# Nanobody recognition of a surface-adhesin protein E-like domain

The target is a surface-adhesin protein E-like domain-containing protein from Nitrosomonadaceae.

Target sequence: MYRIILMALLTGISSHSMAELVEIGSDKSITIYADPATIQRIGSKVIMSEMGDFKSTNATGGKSFLSMRKQQEYECKDKQMRTLRINLYSGNMGRGELVHTDHQSRNWEPVSPGSYGDFLWRTACKKP

Starting nanobody, numbered sequentially along its chain: EVQLVESGGGLVQAGGSLRLSCVASGITFLSKYMAWYRQPPGNERDWVATILGSNTYYADSVKGRFTVSRDNAKNTLYLQMNSLEPEDTATYYCWDKLRGIWGQGTLVTVSS

Backbone model:
């Protein structure tokens, strides 16, 4: 009983972090997660945030960052995407201080096959 | 500190060619996921091309005319632009898609 509760708690802690975020893919530099809890559907378009968690420290404007949260918009009728906002955080998994925000207006781009964006689009648009 | 610096822009006649460079500093190597965007005067930044490991992708408006490439030994991303048209006039930006970092831009003006 105690070991099951402890495993459920440890799984719950890990699952709590990963259950709120769905791992899309990982490489030597970064792990990308979808955040399905942020999904907003507006007609054929879907807004969903993603988390990029870096495996080593990066710096911009004299400030270090270890993670990135992107707010993305997906067009489900025509396989397109665009970034609405990028936030960079000093800690992993969106922890620590917000060190940079990018609000640059961007037009639509096609989803690149085999990219993390392809898997994110499938998640947001509920496609196989 | 990661910095991206574009160069190679300038004034060129329609039908001409330019090669843009984007040199990355403050990192050992370029991100696997790099892109070119362009911002025509008074407009949003439009996607031009993506390089994703060994794979390349292009906006329909530039397919067959533009080629994105990289030289990892020089930490440099390139955009070869051929058969330039006046509608290619824009400030061209290099974007590290993995780190979410932009370069400062280089102006390309194509005259008719």
């Amino acid at each position: 009983m105690y070991r099951i509760i402890l495993m459920a708690l440890l799984t719950g802690i890990s699952s709590h972090s990963m259950a709120e975020l769905v791992e899309i893919g990982s490489d030597k530099s970064i792990t990308i997660y979808a955040d399905p809890a942020t999904i907003q559907r507006i007609g054929s378009k879907v807004i969903m945030s993603e988390m990029g968690d870096f495996k080593s420290t990066n710096a911009t404007g004299g400030k270090s960052f270890l993670s990135m949260r992107k707010q993305q918009e997906y067009e489900c009728k025509d396989k397109q995407m665009r970034t609405l906002r990028i936030n960079l955080y000093s800690g992993n998994m969106g922890r620590g201080e917000l060190v940079h925000t990018d609000h640059q207006s961007r037009n639509w781009e096609p989803v690149s096959p085999g990219s993390y964006g392809d898997f994110l689009w499938r998640t947001a648009c509920k496609k196989p | 500190e990661v910095q991206l610096v574009e160069s190679g822009g300038g004034l060129v006649q329609a039908g001409g060619s330019l090669r843009l460079s984007c040199v990355a500093s403050g990192i050992t190597f370029l991100s696997k996921y790099m892109a070119w965007y362009r911002q025509p005067p008074g407009n949003e930044r439009d996607w031009v091309a993506t390089i994703l490991g060994s794979n390349t992708y292009y906006a329909d408006s530039v397919k067959g005319r533009f080629t994105v490439s990289r030289d990892n030994a020089k930490n440099t991303l390139y955009l070869q632009m051929n058969s330039l048209e006046p509608e290619d006039t824009a400030t061209y930006y290099c974007w590290d898609k993995l780190r979410g970092i932009w370069g400062q831009g280089t102006l390309v003006t194509v005259s008719s």

All structures and effects on binding are computed estimates, and none has been tested by experiment.

## 1. Mutant Y33G

Y33G, in CDR1, is predicted to bind more strongly than the starting design. The tyrosine packs against target Y116, whereas glycine makes no lasting contact. Elsewhere, binder W95 gains packing on target I86, so removing the ring may let CDR3 settle more comfortably. This mutant becomes the template, the best design so far and the basis for further mutations.

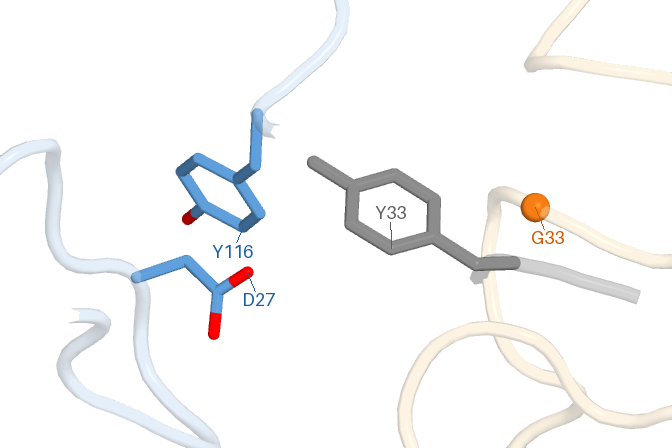
Y33G near target D27 and Y116, with the old side chain gray, the new residue orange and target residues blue. The close-ups each come from a single predicted structure, whose polar contacts are dashed; the text counts only contacts that most of the models share.

## 2. Mutant Y57F, L98F, G100F

The combined effect of Y57F, L98F and G100F on predicted binding is strongly detrimental. In the template, CDR2 residue Y57 rests on target P113. In CDR3, L98 packs on target I30 and Y116, and G100 grazes target M68 and I86. The mutant has no reliable pose. Added rings may crowd CDR3, but no single mutation can be blamed.

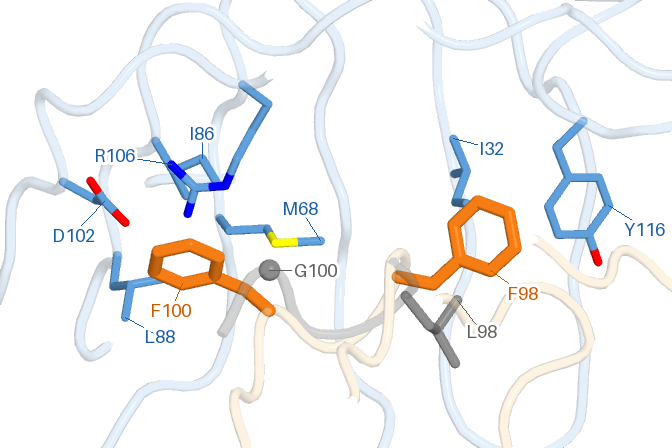
L98F and G100F with target I32, M68, I86 and Y116.

## 3. Mutant Y57L

With Y57L, predicted binding drops sharply, and no dependable pose emerges. The template's tyrosine lies against target P113. Flat aromatic rings stack well on proline, and a branched leucine probably cannot reproduce that fit.

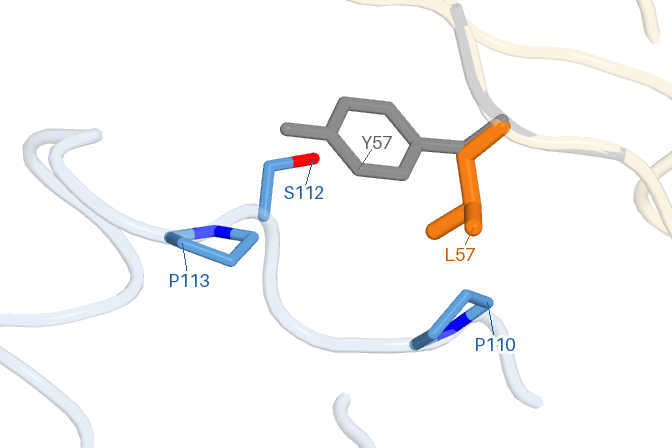
Y57L laid onto the template's pose, beside target P110, S112 and P113.

## 4. Mutant G100N

The G100N mutant is expected to bind far more weakly than the template. Binder G100 only brushes target M68 and I86, yet asparagine leaves the complex without a credible pose. Glycine may be valuable here for its small size or for the backbone shapes it allows.

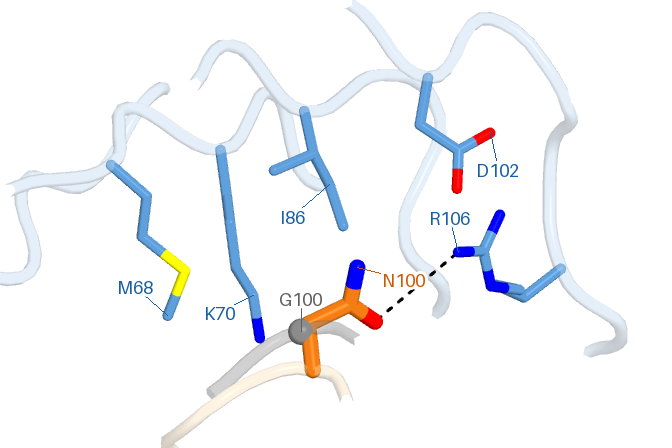
G100N with target M68, K70 and I86.

## 5. Mutant K97G

K97G, in CDR3, has a severely adverse effect on modeled binding. The lysine forms a salt bridge with target E109, and its backbone hydrogen-bonds to target K70. Glycine removes the charge and may loosen the loop, either of which could explain why no trustworthy pose is found.

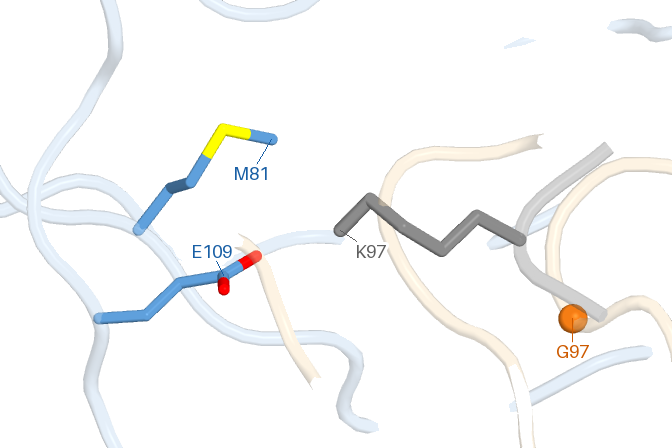
K97G with target M81 and E109.

## 6. Mutant F29Y

For F29Y, in CDR1, predicted binding stays about level. Both rings pack on target K28, and the added hydroxyl finds no evident partner. The template keeps phenylalanine.

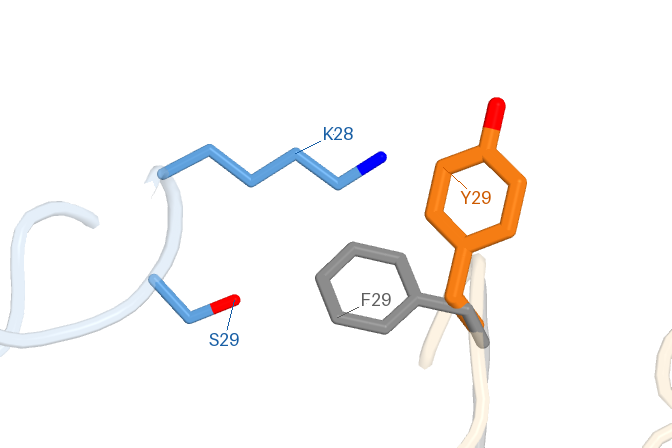
F29Y beside target K28 and S29.

## 7. Mutant G100Y

The G100Y mutant is predicted to bind more weakly than the template. Where glycine hardly reaches the target, tyrosine packs on target I30, I32, F54, M68 and K70 and hydrogen-bonds to target E50. The pose shifts, however. Binder R45 gains a salt bridge to target D102, and both it and binder N43 pick up contacts with target R106, while binder E1 loses its hold on target T60 and G61. The ring seems to fit only by displacing the nanobody, a cost its new contacts do not repay.

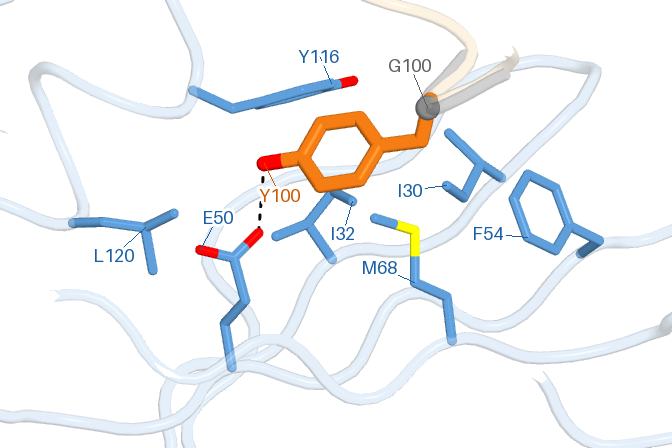
G100Y, with the template laid onto the new pose, among target I30, I32, E50, F54 and M68.

## 8. Mutant T50R, W95I, L98T

Together, T50R, W95I and L98T are very unfavorable for computed binding, and the pose becomes uncertain. In the template, CDR2 residue T50 skims target E109 and S112, W95 packs on target I86, and L98 packs on target I30 and Y116. Arginine adds bulk, while the CDR3 mutations remove nonpolar surface. Their contributions cannot be separated.

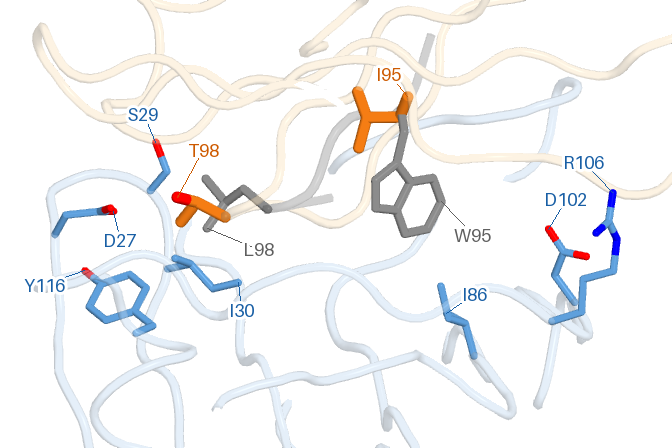
L98T and W95I with target I30, I86, R106 and Y116.

## 9. Mutant L52Y

With L52Y, in CDR2, predicted binding rises greatly. Leucine and tyrosine both pack on target S115. Elsewhere, binder Y37 gains packing on target R106, binder E1 loses packing on target G61, and binder W47 loses its hydrogen bond to target E109. A broad ring may cover the small residues of this target loop better, though the contacts do not account for so large a gain. This mutant becomes the template.

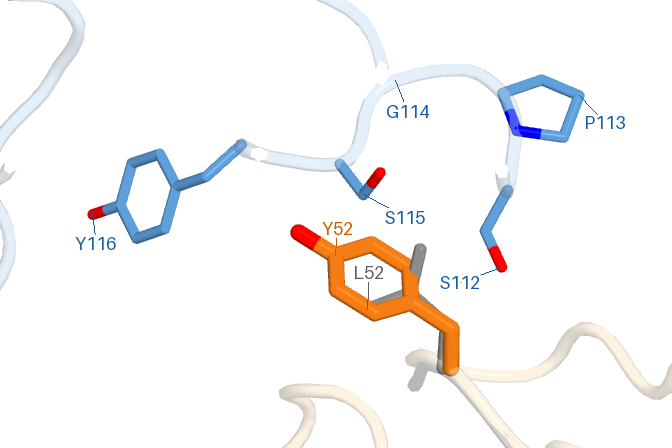
L52Y against the target loop from S112 to S115 and the adjacent Y116.

## 10. Mutant L98K

The L98K mutant is modeled as binding far more weakly than the template and lacks a convincing pose. Binder L98 now sits in light contact with target I32, F54 and M68. In this template, lysine may be unable to place its charge clear of those nonpolar groups.

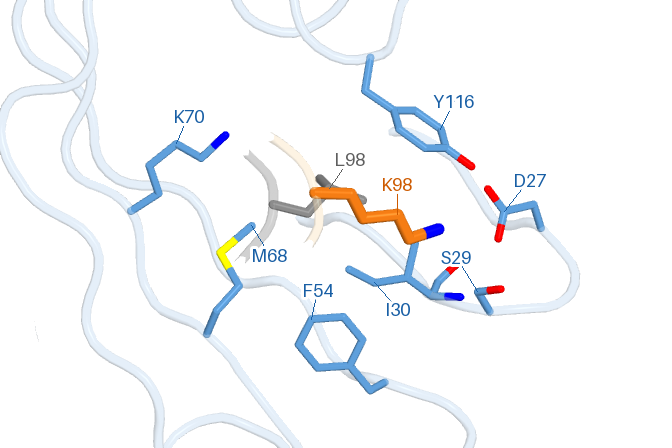
L98K laid onto the template's pose, near target D27, I30, F54 and M68.

## 11. Mutant G33E, L98K, I101W

The joint effect of G33E, L98K and I101W on predicted binding is favorable. Binder E33 hydrogen-bonds to target S112, where glycine had no steady contact, although it lies near the like charge of target E109. Binder K98 exchanges leucine's light contacts for a salt bridge to target D27, packing on target I30, I32 and Y116, and a backbone hydrogen bond to Y116. In CDR3, I101 scarcely meets target T60, but W101 packs on target F54.

Binder Y52 also gains contacts with target G114, and binder K97 with target M81, while binder Y57 loses packing on target S112. Since L98K alone scores poorly, its effect evidently depends on one or both companions. All three mutations pass into the new template.

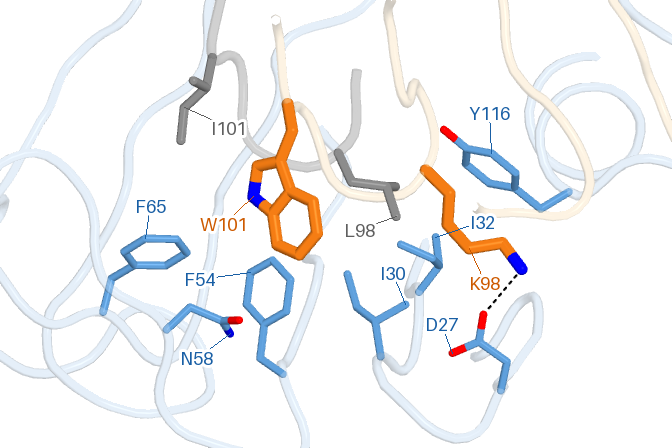
L98K and I101W with target D27, I30, I32, F54 and Y116.

## 12. Mutant F29H, E33G, Y52N

With F29H, E33G and Y52N, predicted binding falls steeply, and no reliable pose remains. In the template, F29 packs on target K28, E33 bonds to target S112, and Y52 covers target S112, G114 and S115. Losing that ring is a plausible cause, given the earlier gain from L52Y, but it is not isolated here.

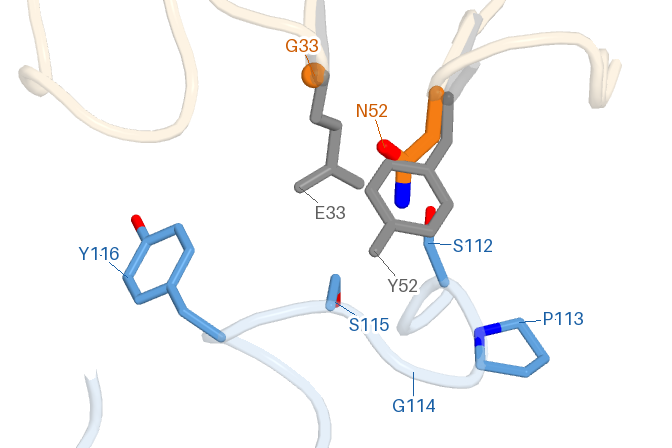
Y52N and E33G laid onto the template's pose, beside target S112 to Y116.

## 13. Mutant W95E, K97P, R99Y

The mutant carrying W95E, K97P and R99Y, all in CDR3, is expected to bind much more weakly than the template. Binder E95 trades packing on target I86 for a salt bridge to target R106. Binder P97 keeps the backbone bond to target K70 but loses lysine's contacts with target M81, E109 and Y116. Binder Y99 still packs on target F54 but lacks arginine's hydrogen bond to target S29. The new ion pair apparently cannot offset these combined losses.

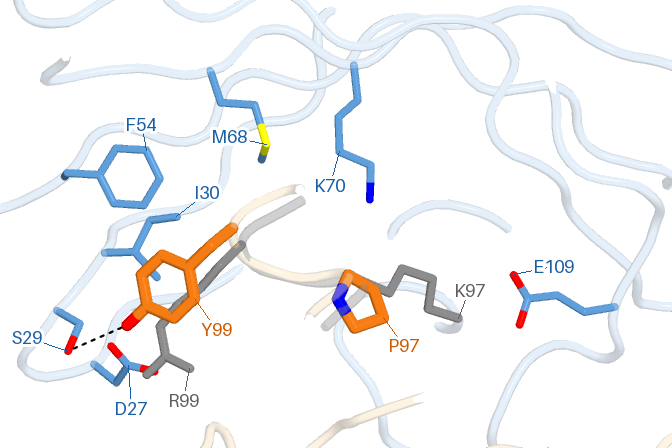
R99Y and K97P with target S29, F54, K70 and E109.

## 14. Mutant K98R

The effect of K98R on modeled binding is markedly detrimental. Arginine retains the salt bridge to target D27 and packing on target Y116, but loses packing on target I30 and I32 and the backbone bond to Y116. Neighboring binder K97 also parts from target M81 and Y116. The wider guanidinium group may unsettle the loop despite conserving the charge.

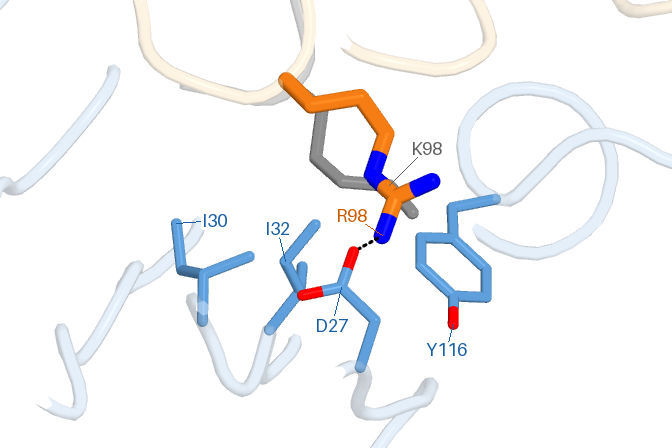
K98R with target D27, I30, I32 and Y116.

## 15. Mutant K98E

With K98E, predicted binding is essentially unchanged. Of lysine's contacts, glutamate keeps only packing on target Y116, and it puts a like charge near target D27. Binder K97 loses its contacts with Y116, while binder E1 gains a hydrogen bond to the backbone of target G62. The D27 salt bridge therefore seems dispensable. Many of these losses also occur with arginine, so the contacts do not clearly explain the different outcomes. The template keeps lysine.

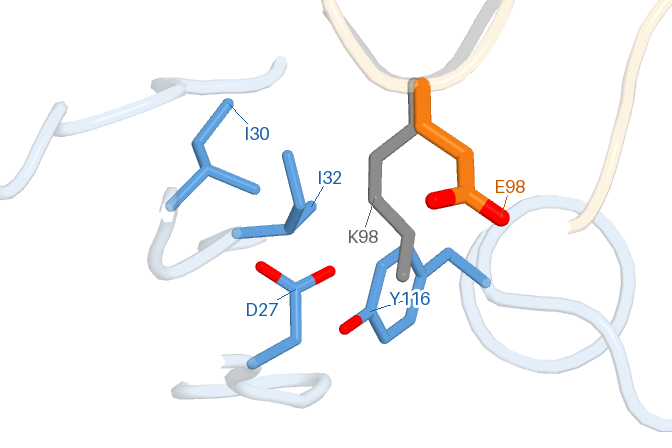
K98E with target D27, I30, I32 and Y116.

## 16. Mutant R99K

The R99K mutant is predicted to bind far more weakly than the template and has no dependable pose. Arginine hydrogen-bonds to target S29 while packing on target F54. Lysine has the same charge, but probably lacks the reach and flat end needed to do both.

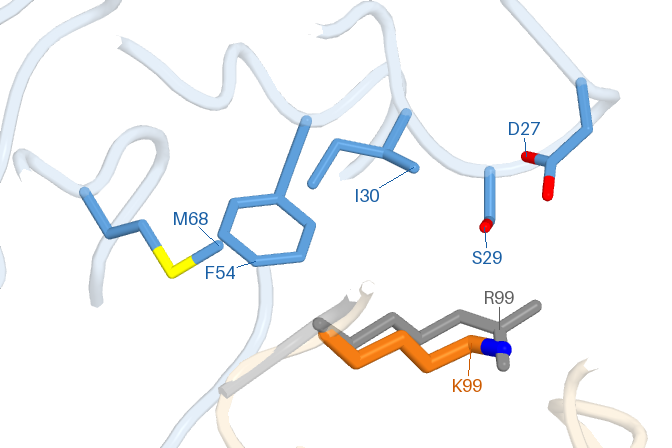
R99K laid onto the template's pose, near target D27, S29 and F54.

## 17. Mutant F29V, K97I, R99I

F29V, K97I and R99I together are highly unfavorable for computed binding, leaving the pose unresolved. Branched nonpolar side chains replace the ring on target K28, the lysine paired with target E109 and the arginine bonded to target S29. The lost polar groups may matter, but the individual effects are unknown.

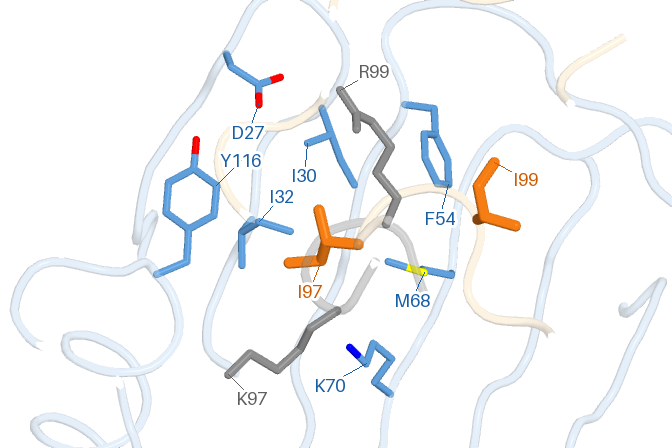
K97I and R99I with target I30, F54, K70 and Y116.

## 18. Mutant R99I

With R99I alone, predicted binding goes down. Isoleucine packs on target F54 but cannot hydrogen-bond to target S29. Binder W101 gains packing on target T60 and L88, while binder K97 loses target Y116 and binder K98 loses target I32. The penalty is milder than with lysine, suggesting that packing helps here and positive charge alone does not suffice.

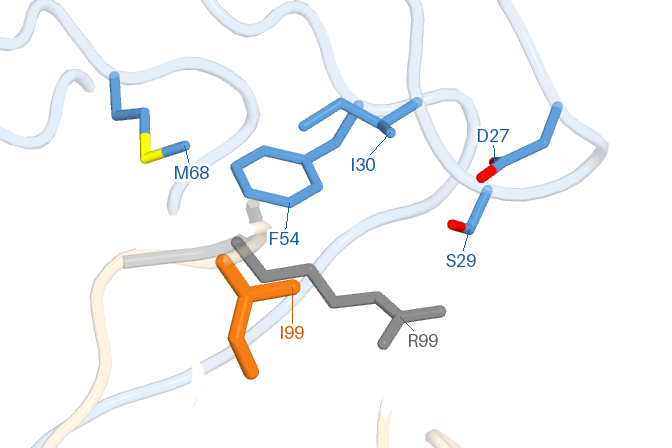
R99I with target S29, I30 and F54.

## 19. Mutant G100S

The G100S mutant is expected to bind much more weakly than the template. Serine goes beyond glycine's faint contacts, packing on target M68 and hydrogen-bonding to target K70. Meanwhile, binder V2 loses packing on target N58, and binder K97 on target M81. As with asparagine and tyrosine, a side chain here seems to disturb the surrounding fit.

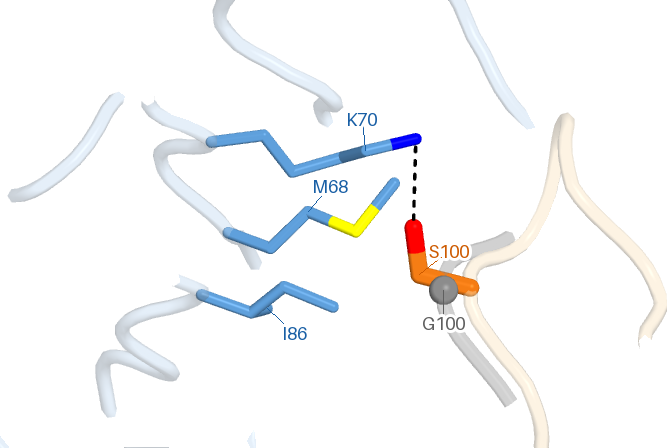
G100S with target M68, K70 and I86.

## What the target asks of a binder

The best design is mutant 11, which differs from the start by Y33E, L52Y, L98K and I101W. It has a confidently modeled interface and is predicted to bind far more strongly than the starting nanobody.

Final sequence: EVQLVESGGGLVQAGGSLRLSCVASGITFLSKEMAWYRQPPGNERDWVATIYGSNTYYADSVKGRFTVSRDNAKNTLYLQMNSLEPEDTATYYCWDKKRGWWGQGTLVTVSS

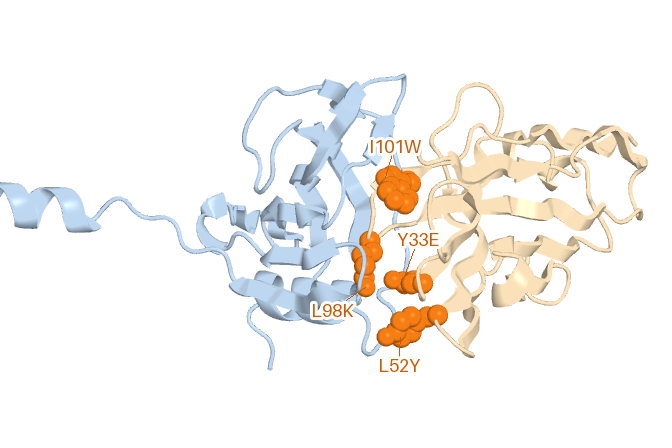
The final complex, with the target pale blue, the binder pale orange and the side chains that differ from the start as orange spheres.

In CDR3, the predictions favor lysine at 97 to pair with target E109, arginine at 99 to span target S29 and F54, and glycine at 100. Binder W95 and W101 provide packing on target I86 and F54, though neither is tested alone. Position 98 depends on its surroundings: alongside binder E33 and W101, lysine and glutamate do about equally well.

In CDR2, they favor tyrosine at 52, over the target loop from S112 to S115, and retaining tyrosine at 57, although it has no steady contact in the final model. In CDR1, position 29 accepts phenylalanine or tyrosine against target K28, and the designs that fare best have glycine or glutamate in place of tyrosine at 33.

The framework also carries part of the interface, though its role is untested by mutation. Binder E1 and V2 meet target N58 to G61, binder E44 to D46 bond with target Q104, S105 and N107, binder Y37 and W47 meet target E109, and binder W102 meets target D102 and R106.

The predictions argue against adding a side chain at binder position 100, removing the lysine at 97, placing leucine at 57, or treating lysine and arginine as interchangeable at 98 and 99. They favor preserving the fit of the whole CDR3 loop over adding contacts at one residue.